# Mutating a minibinder against EutN

The target is the ethanolamine utilization protein EutN from Planctomycetota.

Target sequence: MQSALVIGNATATVKHPSLDGWRLIVLQPLDIRDEADGFPVLAIDQLGAGKGDRIFFTSDGKYIRDMTGRDDCPIRFAVQGMIDQ

Starting binder sequence: METREKSAERKGDTVEVLVLLEGGENYFVVVFVFDIKKKRIIMFKQAHFVDSKRTAERIYNNAAKRLKNEAGAEGVPEAIKEIKRVFQEVAEFQ

Backbone model:
Amino acid sequence: MQSALVIGNATATVKHPSLDGWRLIVLQPLDIRDEADGFPVLAIDQLGAGKGDRIFFTSDGKYIRDMTGRDDCPIRFAVQGMIDQ
Amino acid sequence: METREKSAERKGDTVEVLVLLEGGENYFVVVFVFDIKKKRIIMFKQAHFVDSKRTAERIYNNAAKRLKNEAGAEGVPEAIKEIKRVFQEVAEFQ
Repeated sequence: MQSALVIGNATATVKHPSLDGWRLIVLQPLDIRDEADGFPVLAIDQLGAGKGDRIFFTSDGKYIRDMTGRDDCPIRFAVQGMIDQ
Repeated sequence: METREKSAERKGDTVEVLVLLEGGENYFVVVFVFDIKKKRIIMFKQAHFVDSKRTAERIYNNAAKRLKNEAGAEGVPEAIKEIKRVFQEVAEFQ
């Protein structure tokens, strides 16, 4: 579980069924000092996070399979929670 | 991952970059903002993940209409290097 800043969203084609109905967002992972930690990543979002929000995310494949009900999703990250300001 | 098309427009200390990327059977059309001084992507304006070259080219061409075409602007090579890292793992999914 790591925090991140939401810096945008992405649109997936309907021709990729594992992504149908899901929002894709772009995250900038943060380190413990709230500084950028590496490059941005794509994540699945079910919480309605928007640009500028701070969130927690996971790379746990089990979480993503449970969330989507599929094992063929090309996205390796998912939003787990929102951080209130 | 291959850069098929690119366009850019400098806006002060940032550059707005449009790219069409191909990786495997997937295409990515992205409009993003890169901070030249910090050497970081700071915003995604559009990002499209598609499995059709024709669709990707259509999206790219439509987005390109809104740029003043400064593809040689400062920071563009570094920005493209960084954006490729964002999509590399997704493009290699089988």

All structures and binding outcomes here are computational predictions, and none has been measured.

## Round 1: A47S + E89D

Problem: Binder Ala47 rests on target Ala10 and shares a backbone hydrogen bond with Thr11, while binder Glu89 forms a salt bridge with target Arg76. How would you characterise the binding outcome of A47S + E89D?

Solution: Predicted binding is greatly impaired. The variant has no reliable placement on the target. A hydroxyl may fit poorly at position 47, or the shorter aspartate may sit badly, but the two effects cannot be separated.

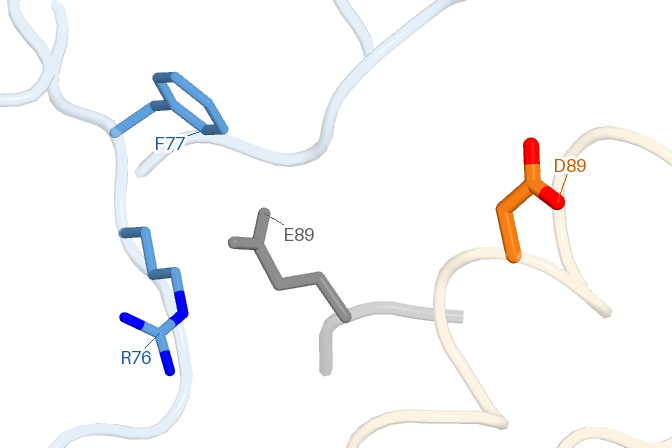
E89D overlaid on the earlier pose near target Arg76 and Phe77, with the old side chain gray, the new one orange and target residues blue. Dashes in these pictures mark polar contacts in a single prediction; the text goes by what most predictions agree on, which may be fewer bonds.

## Round 2: I41T + F93I

Problem: Binder Ile41 touches target Pro40, and binder Phe93 lies against target Asp72, Cys73 and Pro74. Is complex formation favoured or disfavoured by I41T + F93I?

Solution: Strongly disfavoured in the prediction. No dependable complex emerges. Both mutations remove nonpolar surface, and either loss could be responsible.

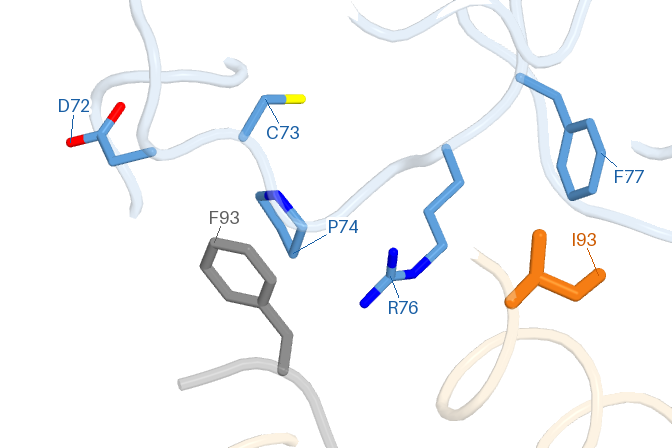
F93I overlaid on the earlier pose, beside target Asp72, Cys73 and Pro74.

## Round 3: F44Y

Problem: Binder Phe44 pairs its backbone with target Ile7 and contacts both Ile7 and Val26. Does F44Y enhance binding?

Solution: No, it sharply reduces predicted binding. The binder's position becomes uncertain, perhaps because this nonpolar patch offers the added hydroxyl neither room nor a partner.

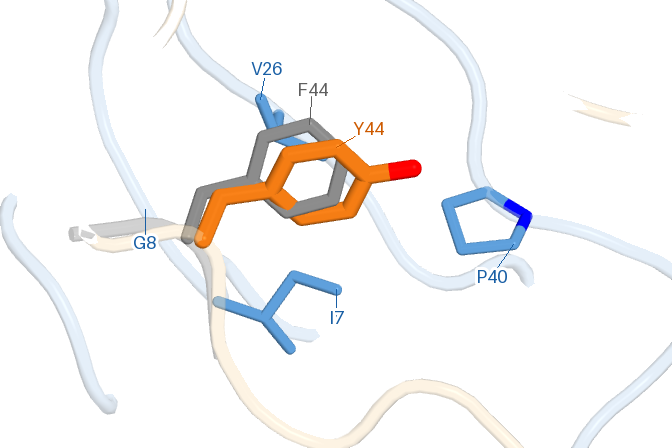
F44Y with target Ile7, Gly8, Val26 and Pro40.

## Round 4: V90K

Problem: Val90, on the binder's second helix, grazes target Leu42, Pro74 and Ile75. What would you expect from V90K?

Solution: Expect much weaker binding. The model finds no convincing arrangement. Lysine probably pushes a charge among hydrophobic residues, where nothing compensates for the water it sheds.

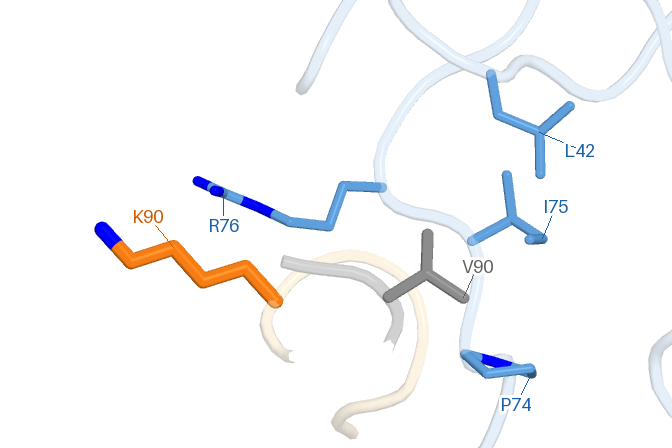
V90K with target Leu42, Pro74, Ile75 and Arg76.

## Round 5: D51L

Problem: Asp51, in a binder loop, lightly touches target Thr13 and Lys15. How would you characterise the outcome of D51L?

Solution: Modelled binding is impaired. Leucine settles against target Val14 and Lys15, so closer contact alone is not enough. Aspartate may better suit a loop position beside a positively charged lysine.

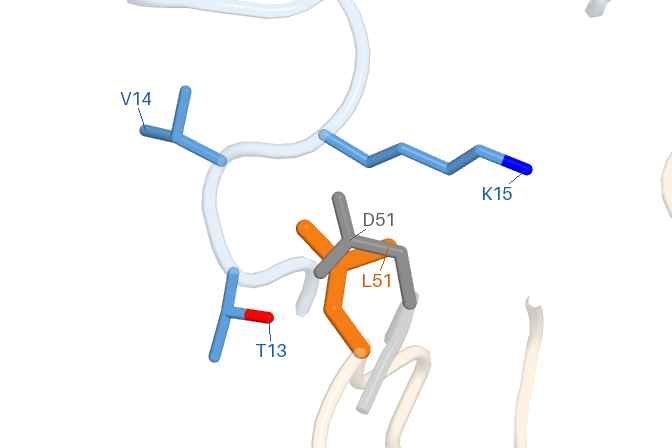
D51L with target Thr13, Val14 and Lys15.

## Round 6: I41R + F49W

Problem: Binder Ile41 meets target Pro40. Binder Phe49 pairs its backbone with target Thr11 and Thr13 and touches Ala12, His16 and Leu19. Does I41R + F49W favour or disfavour the complex?

Solution: It is predicted to disfavour it heavily. With no trustworthy structure, the cause stays open. A charge beside the proline or an oversized ring at position 49 could each disturb the fit.

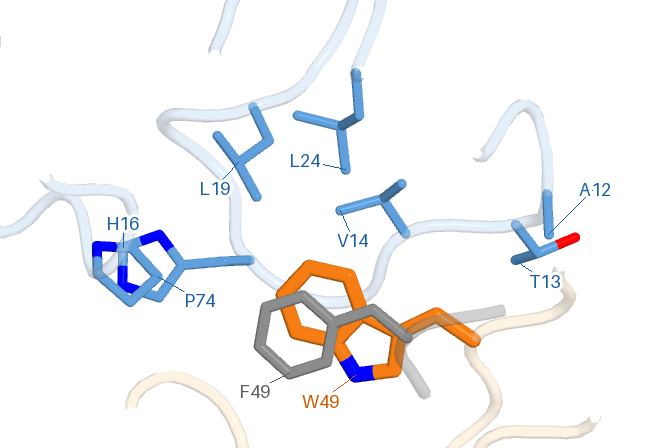
F49W among target residues including Ala12, His16 and Leu19.

## Round 7: M43E

Problem: Met43, on the binder's fourth strand, lies alongside target Lys51. Does M43E enhance binding?

Solution: Yes, it enhances predicted binding, and the variant replaces the starting binder as the best design so far. Glutamate keeps the contact with target Lys51 and adds a salt bridge to it. The gain probably comes from offering a complementary charge on a side chain of similar reach.

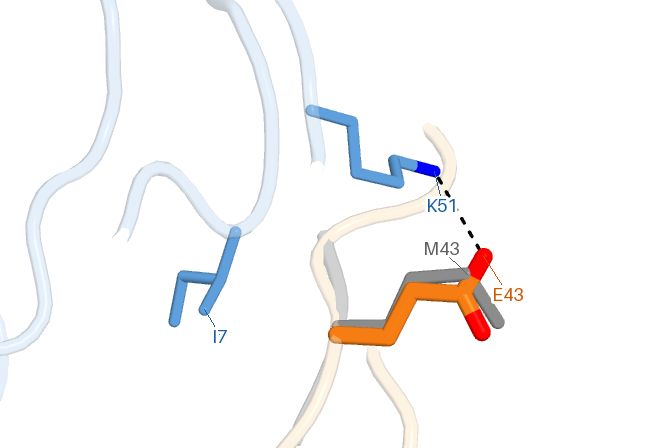
M43E with target Ile7 and Lys51.

## Round 8: F44V

Problem: With Glu43 in place, binder Phe44 touches target Ile7 and Val26, and its backbone hydrogen-bonds to target Ile7 and Lys51. What would you expect from F44V?

Solution: Expect stronger binding, probably. F44V is carried forward. Valine retains the backbone bond to Ile7 and the contact with Val26, while binder Val90 now presses against target Leu42 and Pro74. Valine suits strands, and its smaller size may let the binder's helix settle closer.

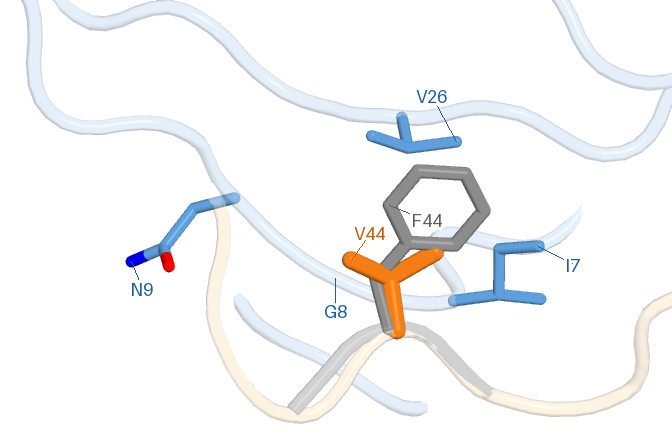
F44V with target Ile7, Gly8, Asn9 and Val26.

## Round 9: V44H

Problem: Binder Val44 pairs with the backbone of target Ile7 and leans on Val26. How would you characterise the outcome of V44H?

Solution: Computed binding is severely impaired. The binder cannot be placed with confidence. As with tyrosine, a bulky ring carrying polar atoms seems ill suited to this nonpolar spot.

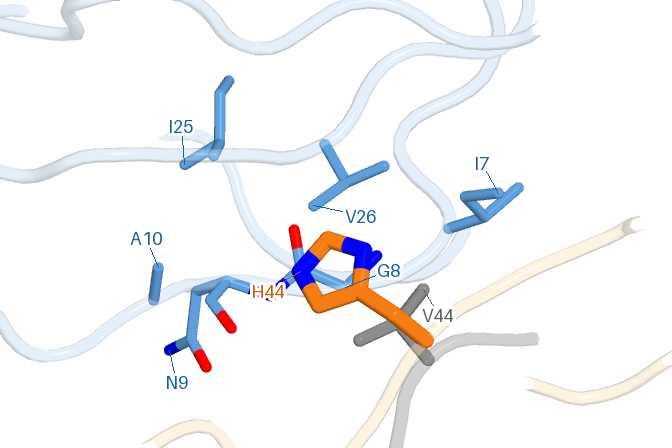
V44H overlaid on the earlier pose, near target Ile7, Gly8 and Val26.

## Round 10: V86L

Problem: Val86, on the binder's helix, sits against target Pro40. Is complex formation favoured or disfavoured by V86L?

Solution: Neither, as it is predicted to be about the same, and Val86 stays. Leucine reaches target Val26, Val41 and Leu42 as well as Pro40, and binder Arg40 gains a hydrogen bond to the backbone of target Gly38. However, binder Phe28 and Val90 lose their packing against Leu42, and binder Ile41 comes off Pro40. The gains and losses appear to cancel.

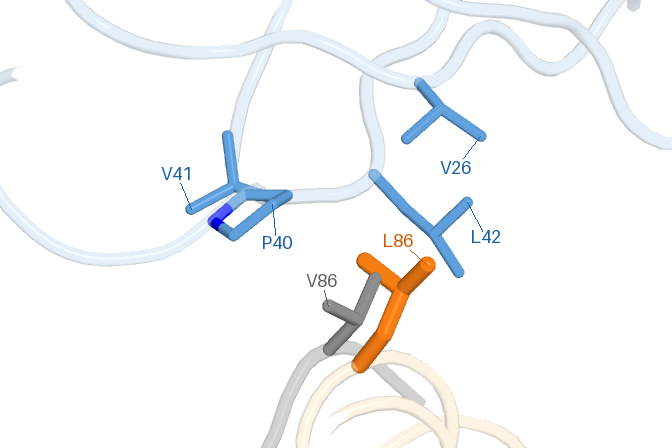
V86L with target Val26, Pro40, Val41 and Leu42.

## Round 11: A47T + V90T

Problem: Binder Ala47 touches target Ala10 and pairs with Thr11, while binder Val90 nestles among target Leu42, Pro74 and Ile75. Does A47T + V90T enhance binding?

Solution: No, predicted binding falls steeply. No credible complex is modelled. Threonine might crowd position 47 or bring an unwelcome hydroxyl to the hydrophobic patch facing position 90, and neither mutation is tested alone.

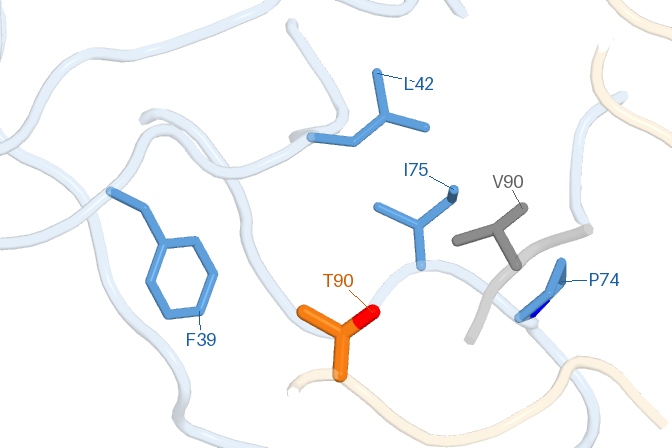
V90T overlaid on the earlier pose, near target Leu42, Pro74 and Ile75.

## Round 12: V44I + F87S

Problem: Binder Val44 contacts target Val26 and the backbone of Ile7, and binder Phe87 covers target Leu42. What would you expect from V44I + F87S?

Solution: Expect weaker binding, most likely. Isoleucine adds packing against target Ile7 and Gly8, but serine makes no lasting contact. Binder Phe28 also loses target Leu42, and binder Val90 loses target Pro74. Removing the ring is a plausible cause, though extra bulk at position 44 may contribute.

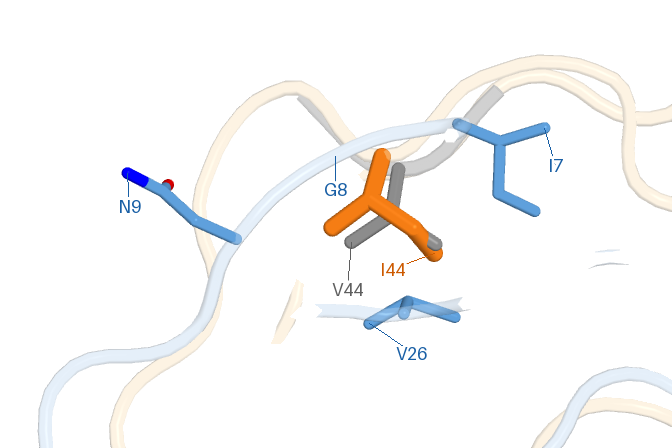
V44I with target Ile7, Gly8, Asn9 and Val26.

## Round 13: E82M

Problem: Binder Glu82 only brushes target Phe39. How would you characterise the outcome of E82M?

Solution: Predicted binding is essentially unchanged, and Glu82 stays. Methionine makes the same glancing contact, which suggests that this position is too peripheral for the swap to matter.

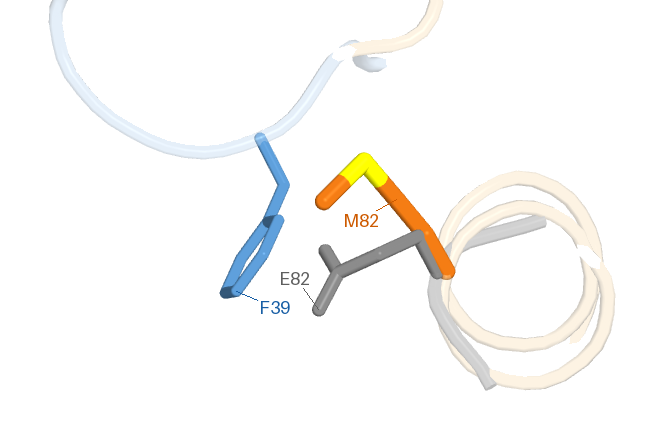
E82M with target Phe39.

## Round 14: F87Y

Problem: Binder Phe87 rests on target Leu42. Is complex formation favoured or disfavoured by F87Y?

Solution: Disfavoured, according to the model. Tyrosine still touches Leu42, but binder Phe28 no longer does. The hydroxyl may unsettle the nonpolar cluster around that leucine.

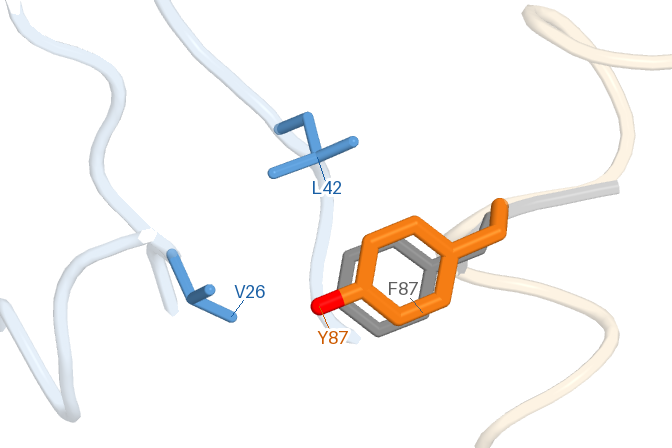
F87Y with target Val26 and Leu42.

## Round 15: V90Y + F93D

Problem: Binder Val90 meets target Leu42, Pro74 and Ile75, and binder Phe93 now lies against target His16 and Pro74. Does V90Y + F93D enhance binding?

Solution: No, it reduces modelled binding. Tyrosine keeps Leu42 and Ile75, but aspartate finds no stable partner, so neither covers Pro74. Binder Val50 gains a contact with target Thr13, while binder Phe28, Phe49 and Asp51 lose interactions with target Leu42, Leu19 and Lys15, respectively. Lost nonpolar packing probably matters, although either mutation could be to blame.

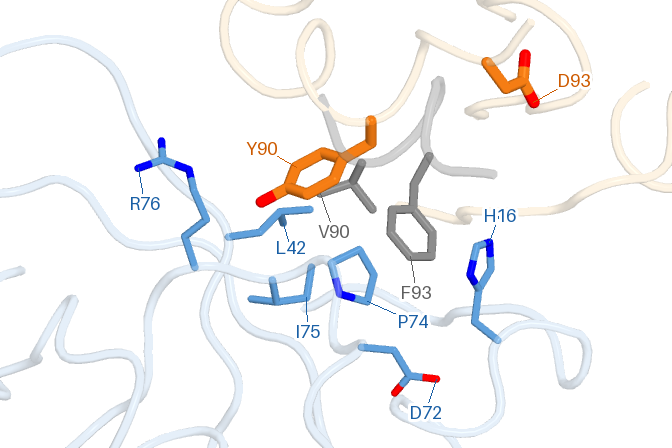
V90Y + F93D among target residues including His16, Leu42, Pro74 and Ile75.

## Round 16: V44F + H48D

Problem: Binder Val44 engages target Ile7 and Val26, whereas binder His48 scarcely reaches target Thr11. What would you expect from V44F + H48D?

Solution: Expect weaker binding. Phenylalanine packs against Ile7 and Val26, and Asp48 stays marginal, but binder Val90 loses its hold on target Leu42 and Pro74. This mirrors round 8 and suggests that the ring holds the helix away, though an effect of H48D cannot be excluded.

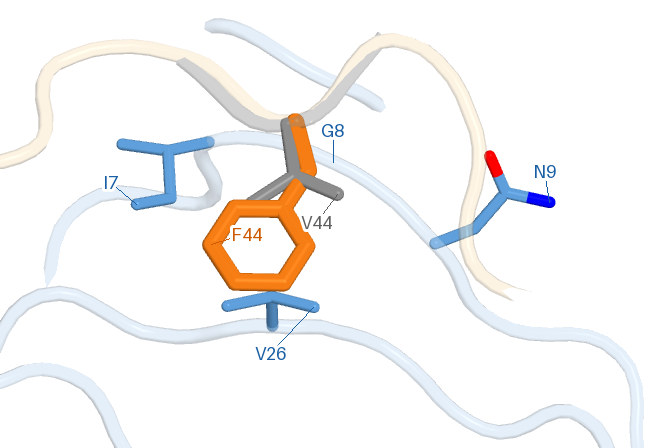
V44F with target Ile7, Gly8, Asn9 and Val26.

## Round 17: V86I

Problem: Binder Val86 contacts target Pro40. How would you characterise the outcome of V86I?

Solution: Computed binding is about the same, so valine is kept. Isoleucine adds a contact with target Val26, while binder Ile41 loses Pro40. Like leucine, it seems to trade packing in one place for packing in another.

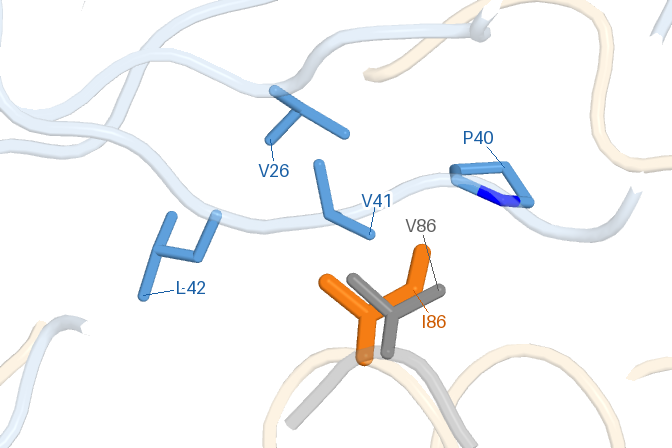
V86I with target Val26, Pro40, Val41 and Leu42.

## Round 18: F49I + E89N

Problem: Binder Phe49 pairs with the backbone of target Thr11 and Thr13 and now touches Ala12, Val14 and Leu19. Binder Glu89 forms a salt bridge with target Arg76. Is complex formation favoured or disfavoured by F49I + E89N?

Solution: Favoured in the prediction, and both mutations enter the best design so far. Isoleucine preserves the backbone bonds but packs only against Ala12, and asparagine merely skims target Pro74 and Arg76. Binder Phe28 and Val90 lose packing against target Leu42, and Val90 against Ile75 too. These contacts do not explain the gain. Isoleucine's preference for strands may help, but neither mutation can be credited alone.

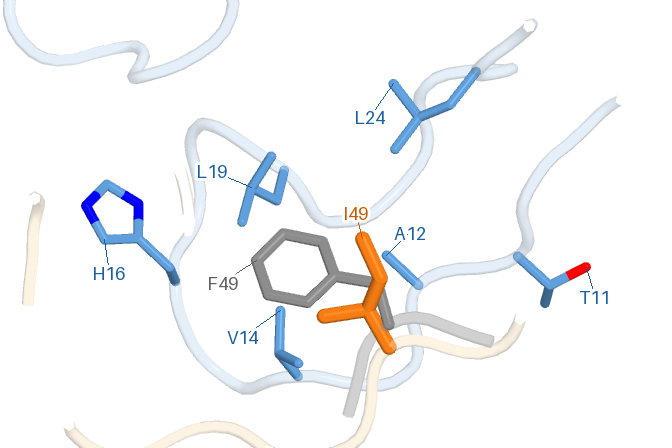
F49I among target residues including Thr11, Ala12, Val14 and Leu19.

## Round 19: V86N

Problem: In the best design so far, binder Val86 still rests on target Pro40. What would you expect from V86N?

Solution: Expect weaker binding, so Val86 stays. Asparagine hydrogen-bonds to the backbone of Pro40 and binder Val44 gains packing against target Ile7, but binder Arg85 loses target Phe39. Since valine, leucine and isoleucine fare alike here, a polar bond seems a poor substitute for hydrophobic contact.

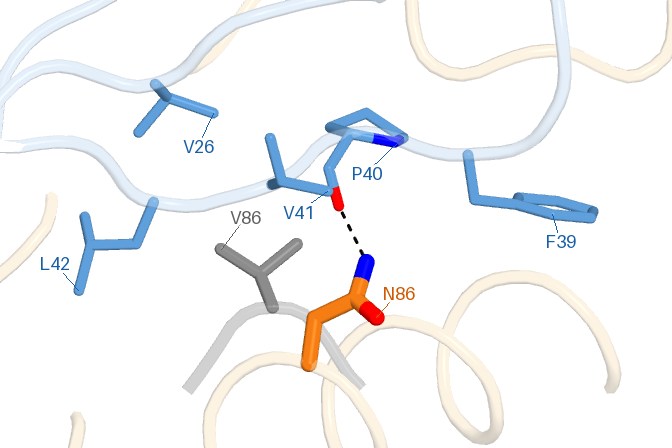
V86N among target residues including Val26, Phe39 and Pro40.

## The design with M43E + F44V + F49I + E89N

The best design overall comes from round 18. It has a confidently modelled interface and is predicted to bind far better than the starting binder.

Final sequence: METREKSAERKGDTVEVLVLLEGGENYFVVVFVFDIKKKRIIEVKQAHIVDSKRTAERIYNNAAKRLKNEAGAEGVPEAIKEIKRVFQNVAEFQ

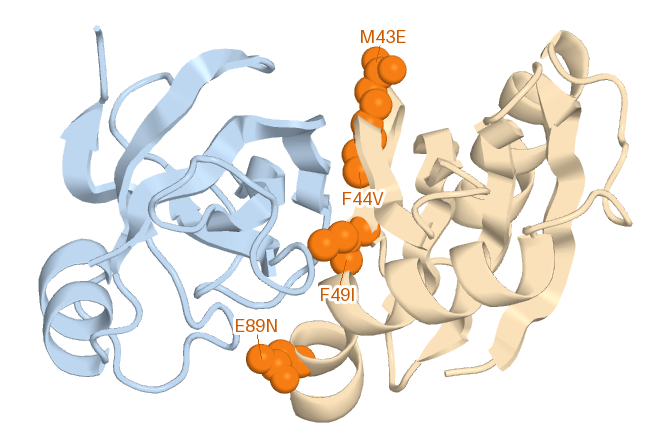
The final complex, with the target pale blue, the binder pale orange and the side chains changed by M43E + F44V + F49I + E89N as orange spheres.

## What EutN wants from a binder

The predictions favour a binder strand whose positions 44, 47 and 49 pair with the backbone of target Ile7, Thr11 and Thr13. The clearest preferences are glutamate at binder position 43, facing target Lys51, and a compact valine at 44, against target Val26. Alanine at 47 and isoleucine at 41 and 49 also appear suitable, though that evidence comes only from paired mutations. In the adjoining binder loop, Asp51 is preferred to leucine and hydrogen-bonds to the backbone of target Lys15.

On the binder's helix, the predictions favour nonpolar side chains: valine, leucine or isoleucine at 86 over target Pro40, phenylalanine at 87 on target Leu42, and probably valine at 90 and phenylalanine at 93 near target Pro74. Position 82 accepts glutamate or methionine, and the salt bridge from 89 is dispensable, at least alongside Ile49.

The predictions argue against rings at binder position 44, especially polar ones, and against asparagine at 86, tyrosine at 87 and lysine at 90. They also give little reward for a larger side chain that gains contacts while its neighbours lose theirs.